A methionine lies on an exposed strand of our target, with a pair of phenylalanines nearby and charged residues around the rim. The protein is a CarD-like/TRCF RNAP-interacting domain-containing protein from a Xanthomonadales bacterium, and our sequence may be just one domain of it.

Here is the target: MTLSLGDPIHHPQHGIGTVQSIRKRSFSGPKGSKFAKLFFPREGLSMMVRESELADVIRKPIEKSVAQEVLAHISEWNGSTSEVWKTRANVQQRKLENGDPFALAEVYKAMVVRKEAGTLSGADRKHLSQSEQCLSEELAAALNKPMGKICTQMESAALN

And here is the starting minibinder, 66 residues long: VKVYDFELKLENYDKVRVRIFYYPKTGKTVAIVTFRRKDGDGIEKKMIILLRDATLEDLIELVKEF

The predicted pose of the binder on its target:
Amino acid sequence: MTLSLGDPIHHPQHGIGTVQSIRKRSFSGPKGSKFAKLFFPREGLSMMVRESELADVIRKPIEKSVAQEVLAHISEWNGSTSEVWKTRANVQQRKLENGDPFALAEVYKAMVVRKEAGTLSGADRKHLSQSEQCLSEELAAALNKPMGKICTQMESAALN
Amino acid sequence: VKVYDFELKLENYDKVRVRIFYYPKTGKTVAIVTFRRKDGDGIEKKMIILLRDATLEDLIELVKEF
Repeated sequence: MTLSLGDPIHHPQHGIGTVQSIRKRSFSGPKGSKFAKLFFPREGLSMMVRESELADVIRKPIEKSVAQEVLAHISEWNGSTSEVWKTRANVQQRKLENGDPFALAEVYKAMVVRKEAGTLSGADRKHLSQSEQCLSEELAAALNKPMGKICTQMESAALN
Repeated sequence: VKVYDFELKLENYDKVRVRIFYYPKTGKTVAIVTFRRKDGDGIEKKMIILLRDATLEDLIELVKEF
């Protein structure tokens, strides 16, 4: 993975960030390796990662065309969820940890549907909030639109 | 996981707390560093450092650069 100063990046837990610097550093002797300093504004978090390990930690943000497909997936996906809240929570948690925007869209859709039906558990509320935050942040960046408009669009897609 | 938790004294900060999580099975080290500036409103900045096969000295040198 090759990065430049100012490049956008995505972390499954910390969202959209940017490359602040890339600098060669030596540890315990003459060896040197490049380290990227990353900044994630949602939490005000800085992260230092060895350049050779970046692909294990982050990915590039999705492009506009993929973001449009993710929005379509919200409306088109009609999978069911278990009525047993613990079973449902395990499935949703695996999708959230994956960080794939299509998997996040499925969590979001399922939780909006349960909210509309009045069957949203405490764990469901947490998963709705997480999927909405993570997905809207990335879609807003990819589509270059305010998060508020993306959240409205996501909700409209889920209810249709 | 082995955990180390200590404070550092750095010139421009009231408090620098370092928590190091070392995972022997993989050799992975995660350091979480929290900084509070002397002239701030008590808002702490947070840094995560991800390393493999680094010594404690290496981590401290990286922290001192901030």

Every structure and outcome you will meet comes from a prediction model, and real binding may differ.

That methionine is target Met48. The binder's fourth strand pairs with the strand carrying it, while the binder's helix lies against target Arg25 and Phe27. Each trial edits the best design so far, the current lead, and is compared with it.

We begin on the binder's pairing strand with Leu50Asn and Leu51Trp. Leu50 makes a backbone hydrogen bond with target Met48 and rests on Val49 and Val57, while Leu51 touches target Phe27 and Phe35. Predicted affinity decreases sharply. The model cannot place the binder with confidence. A polar amide may suit the valines poorly, or tryptophan may crowd the phenylalanines.

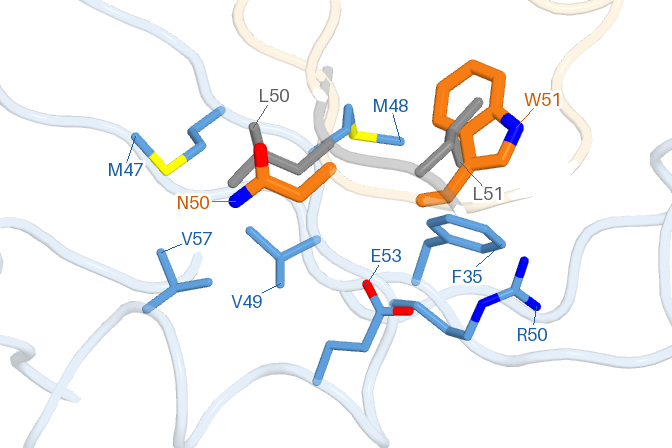
Leu50Asn and Leu51Trp near target Phe35, Val49 and Val57, with old side chains in gray, new ones in orange and target residues in blue. Dashes in these pictures mark polar contacts in a single prediction; the description keeps to bonds found in a majority of the models.

Next comes Lys46Arg, where the strand pairing starts. The binder's lysine leans on target Leu45 and bonds to Ser46, backbone to backbone. The edit is predicted to be harmless, though it brings no gain. Arginine keeps those contacts, presumably because it offers a similar long stem, while binder Arg52 loses a hydrogen bond to target Arg50. We keep lysine.

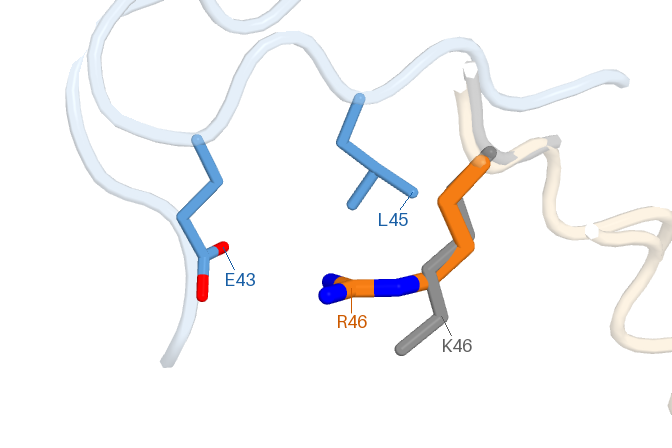
Lys46Arg beside target Glu43 and Leu45.

Now take Leu50Trp with Thr55His. Binder Leu50 sits on the target's valines, and Thr55, in a loop, only grazes target Ser28. This pair is predicted to be very harmful. No reliable pose emerges. Tryptophan may be too bulky to fit between the paired strands, though histidine could contribute.

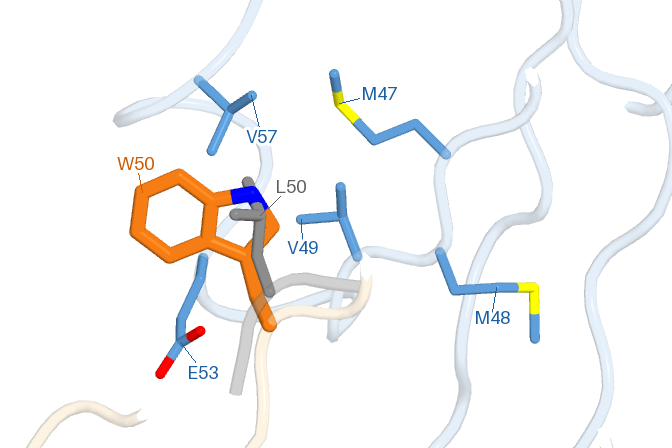
Leu50Trp near target Met47, Val49 and Val57.

Another trial combines Ile48Tyr and Glu65Trp. Binder Ile48 rests on target Leu45 and Met47 and pairs with the backbone of Ser46 and Met48; Glu65, near the binder's end, forms a salt bridge with target Arg25. There is a large decrease in predicted affinity. The binding mode becomes uncertain, and we can only suspect that one or both aromatic rings lack room.

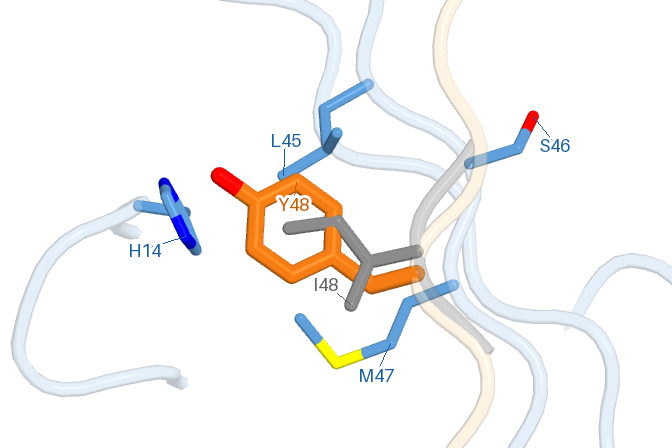
Ile48Tyr near target His14, Leu45 and Met47.

Consider Lys46Gln with Leu62Val. The binder's lysine lies against target Leu45, and Leu62, on the helix, against target Arg25 and Phe27. Predicted affinity decreases. Glutamine preserves the lysine's contacts. Valine touches Phe27 and Met48 but no longer Arg25, and binder Glu65 gains a salt bridge to target Arg23. Valine's shorter reach and weaker taste for helices are plausible causes, although neither edit is tested alone.

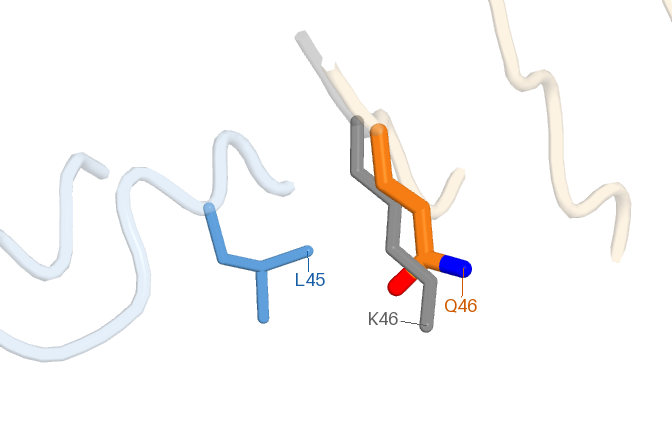
Lys46Gln beside target Leu45.

We turn to Met47Leu on the binder's pairing strand, where the methionine touches target Ser46. This edit is predicted to be helpful. Leucine keeps that contact and adds target Met48, so its branched, less flexible side chain probably fits this nonpolar surface more snugly. The design becomes the current lead.

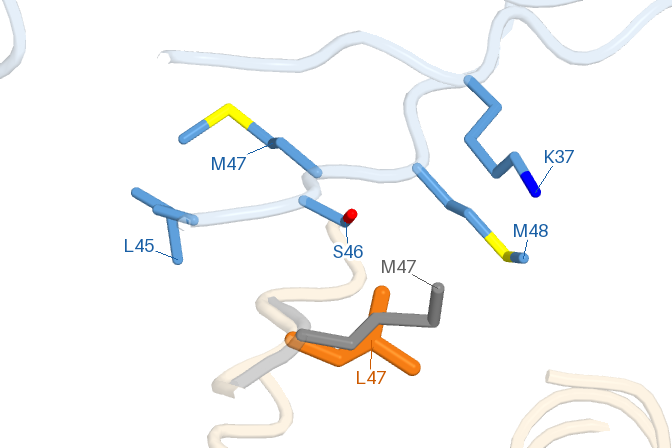
Met47Leu near target Lys37, Ser46 and Met48.

With Leu47 in place, we try Asp53Asn and Asp58Glu. Binder Asp53 is a loop residue with no lasting target contact, while Asp58, on the helix, touches target Phe27. Together they are predicted to be harmful. Yet glutamate keeps Phe27 and gains a salt bridge to target Arg50, binder Leu51 also reaches Arg50, and Leu62 reaches Phe35. Asn53 stays clear of the target. These contacts do not explain the loss.

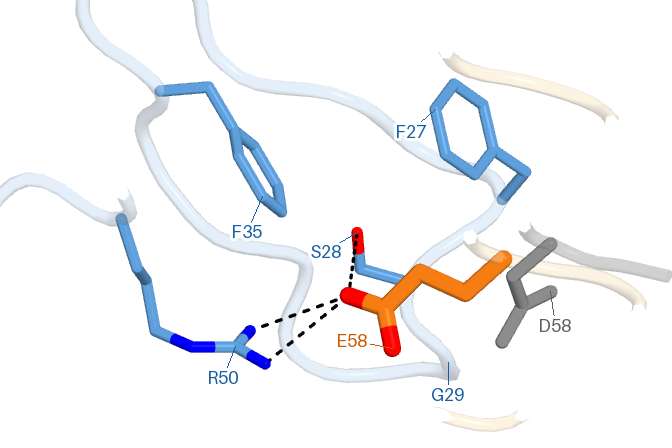
Asp58Glu near target Phe27, Ser28 and Arg50.

On the binder's helix we have Asp58Ser and Leu62Asp. Both old residues touch target Phe27, and in the current lead Leu62 also meets Arg25 and Met48. The result is a decrease in predicted affinity. Serine hydrogen bonds to the Phe27 backbone, and binder Ile49 picks up Phe27. Asp62 stays on Phe27 and forms a salt bridge with Arg25, but leaves Met48. The new polar bonds may not repay the cost of putting a charge on a greasy patch.

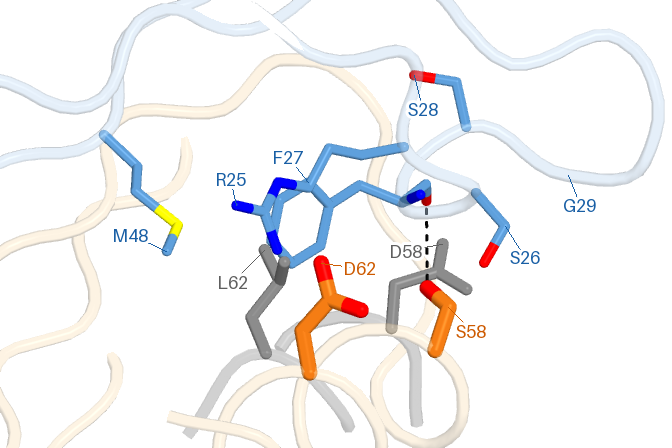
Leu62Asp and Asp58Ser near target Arg25, Phe27 and Met48.

What about Ile49Val with Leu62Phe? Binder Ile49, on the pairing strand, touches target Met48, and Leu62 spans Arg25, Phe27 and Met48. The combination is predicted to be harmful. Valine still meets Met48, and phenylalanine keeps leucine's partners while adding target Phe35. The contacts offer no clear reason; perhaps the ring fits awkwardly, or the smaller valine leaves a gap.

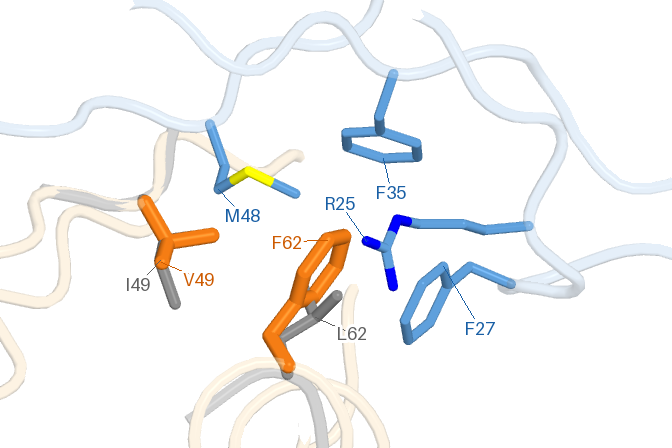
Leu62Phe and Ile49Val near target Phe27, Phe35 and Met48.

Then we have Arg52Asn and Leu62Lys. Binder Arg52, ending the strand, makes a salt bridge with target Glu53 and a backbone hydrogen bond to Arg50, while Leu62 covers the patch around target Phe27. Predicted affinity decreases steeply. No trustworthy complex is found. Lysine would put positive charge beside target Arg25, and asparagine would give up the attraction to Glu53, so either could be responsible.

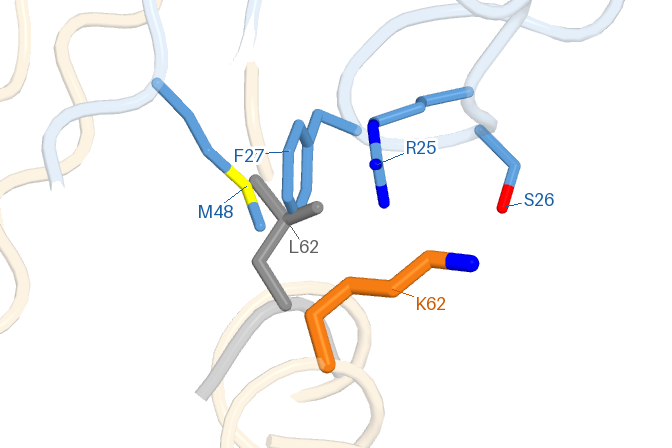
Leu62Lys near target Arg25, Phe27 and Met48.

Lys38Ala and Asp39Gly fall in a binder loop, where neither old residue holds on to the target. Predicted affinity is essentially unchanged. The new residues make no steady contact either, which likely explains the indifference. The current lead stands.

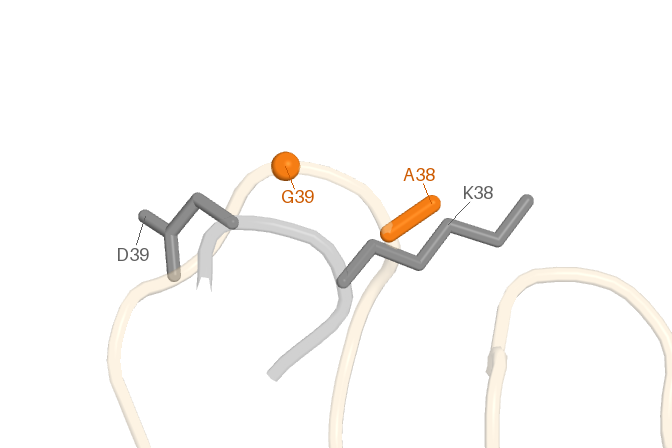
Lys38Ala and Asp39Gly, with no target residue near enough to draw.

At the binder's tail come Glu65Asn and Phe66Pro. The glutamate has its salt bridge to target Arg25, and the phenylalanine lies on target Lys37, Ser46 and Met48. Predicted affinity increases. Asn65 now makes a backbone hydrogen bond with Arg25, while proline only brushes Arg23, Arg25, Lys37 and Met48. A more compact, stiffer tail may settle better here, but we cannot divide the credit. Both edits enter the current lead.

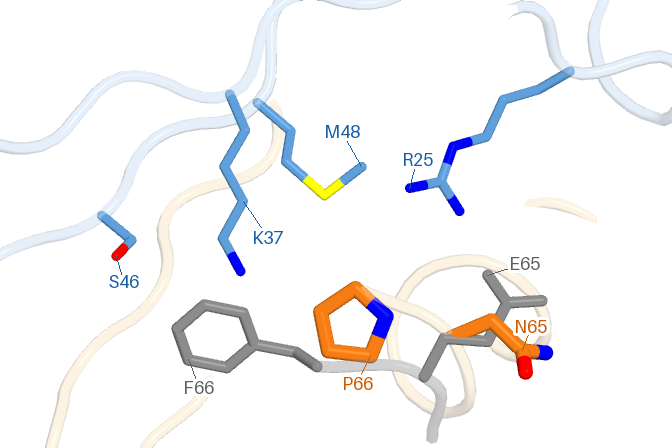
Phe66Pro and Glu65Asn near target Arg25, Lys37 and Met48.

Back on the pairing strand, we try Lys45Asp and Arg52Lys. Binder Lys45 has no regular partner on the target, and Arg52 now simply rests against target Glu53. The pair is predicted to be harmless, with no benefit. Aspartate makes no steady contact, and lysine just skims target Arg50 and Glu53, suggesting that arginine's exact fit matters little here. Neither edit is kept.

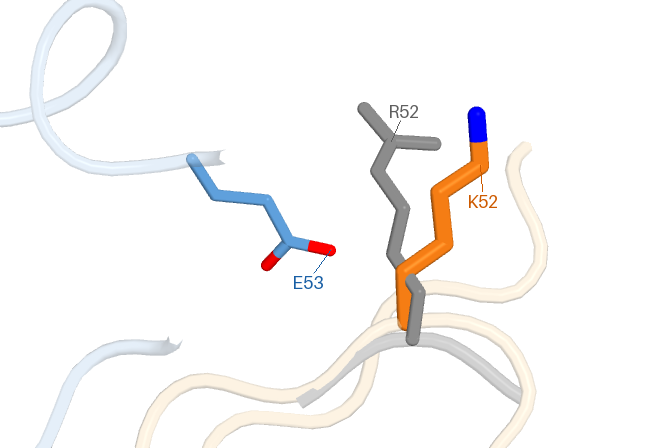
Arg52Lys beside target Glu53.

Asp58Glu returns, this time with Pro66Val. In the current lead, binder Asp58 touches target Phe27 and Ser28, and Pro66 lightly meets the surface around target Lys37. We see a large decrease in predicted affinity. Glutamate keeps only Phe27, valine merely grazes Lys37, and binder Asn65 loses its hydrogen bond to target Arg25. Proline may have been holding the tail in position, but both trials with Glu58 fare worse, so it is also suspect.

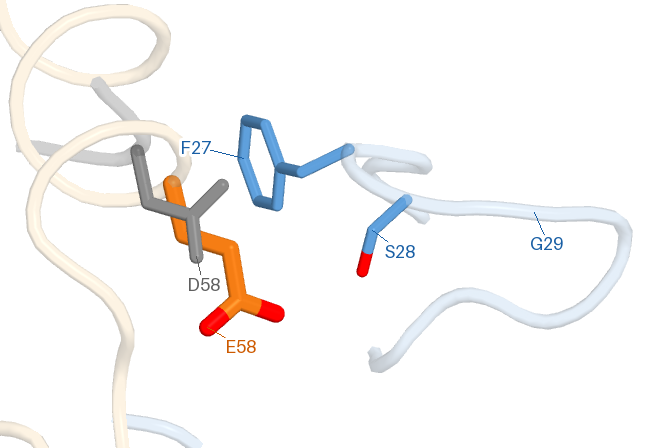
Asp58Glu near target Phe27, Ser28 and Gly29.

Now consider Thr29Ser and Leu51Met. Binder Thr29, on the third strand, has no steady target contact, and Leu51 at this stage touches only target Phe35. These edits are predicted to be helpful. Methionine reaches target Phe27, Phe35 and Arg50, and binder Arg52 gains backbone hydrogen bonds with Arg50 and Glu53. A slim, flexible chain probably threads between the rings better than leucine or a rigid tryptophan. Ser29 stays off the target, though it could act through the fold. We carry both into the current lead.

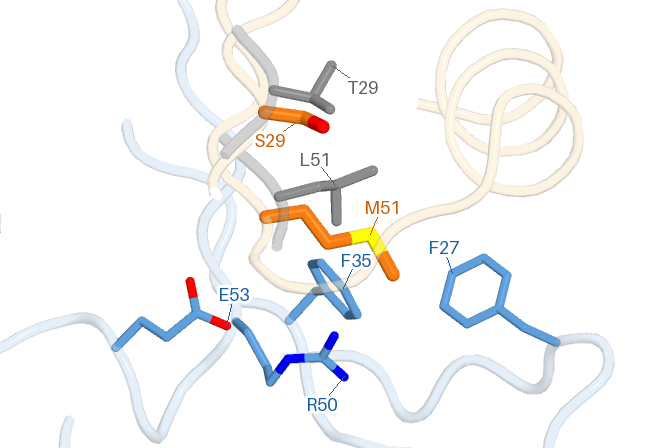
Leu51Met and Thr29Ser, with target Phe27, Phe35, Arg50 and Glu53.

Lys46Asn and Ile48Asn both lie on the binder's pairing strand. The old residues share target Leu45 and bond to the Ser46 backbone, with Ile48 also engaging Met47 and Met48. The predicted effect is severely harmful. The binder shifts: Asn46 lets go, Asn48 keeps only its backbone bond to Ser46, and Leu47 loses its contacts. Binder Leu50 now pairs with target Ser46 and touches Met47, and Met51 meets Met48. Short polar side chains apparently cannot hold the strands in register.

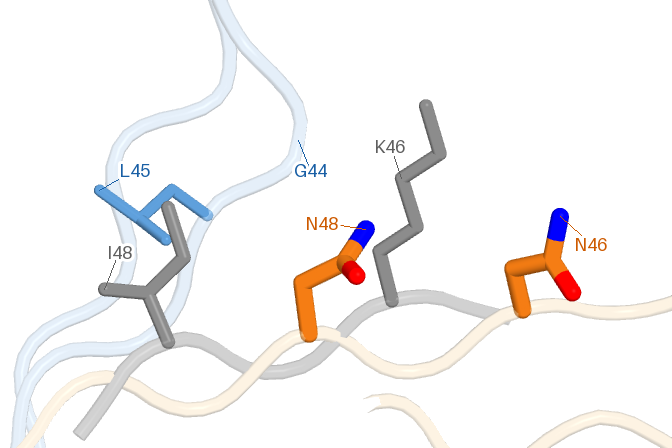
Ile48Asn and Lys46Asn near target Gly44 and Leu45, with the old binder laid onto the new pose.

Here is Leu50Ile, at the binder residue that bonds to the target Met48 backbone and rests on Val49 and Val57. Predicted affinity holds about steady. Isoleucine keeps the backbone bond and Val57 but drops Val49. Set beside the asparagine and tryptophan trials, this suggests that a medium-sized nonpolar side chain is what counts. Leucine stays.

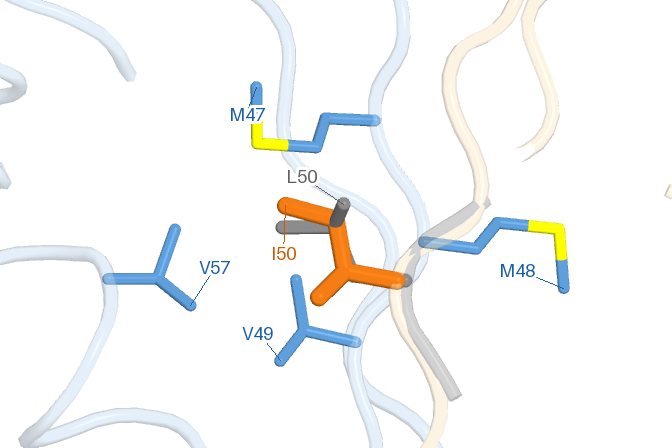
Leu50Ile near target Met48, Val49 and Val57.

The best design overall therefore carries Thr29Ser, Met47Leu, Leu51Met, Glu65Asn and Phe66Pro. Its predicted affinity is far above that of the start, and its interface is modelled with confidence.

Its sequence is: VKVYDFELKLENYDKVRVRIFYYPKTGKSVAIVTFRRKDGDGIEKKLIILMRDATLEDLIELVKNP

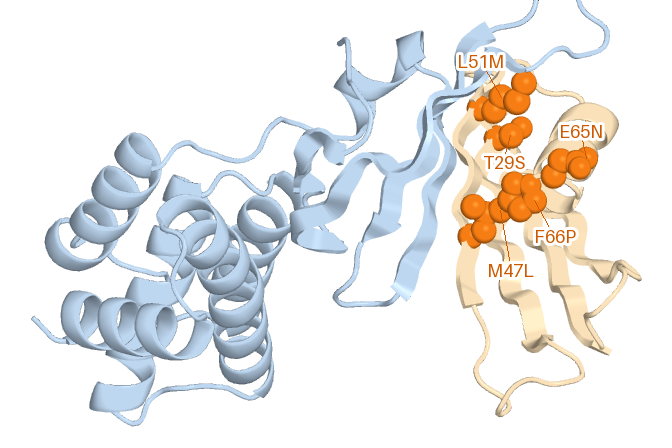
The whole final complex, with the target in pale blue, the binder in pale orange and side chains that differ from the start as orange spheres.

So what does this target want? The predictions favor a binder strand paired with the backbone of target Ser46 and Met48, held there by medium-sized nonpolar side chains. That means leucine at binder position 47 against target Met48, isoleucine at 48 over Leu45 and Met47, leucine or isoleucine at 50 against Val57, and flexible methionine at 51 by Phe27 and Phe35. At binder positions 46 and 52, the long side chains of lysine and arginine both appear acceptable.

Away from the strand, the predictions favor aspartate at binder position 58 and leucine at 62, both against target Phe27, and a compact Asn65 and Pro66 tail beside target Arg25. They weigh against bulky aromatics or short polar residues at binder positions 48 and 50, charge at 62, and glutamate at 58, although these warnings all come from paired edits. And they give no reason to chase salt bridges at the rim, since every design here that gains one has lower predicted affinity than the lead it came from.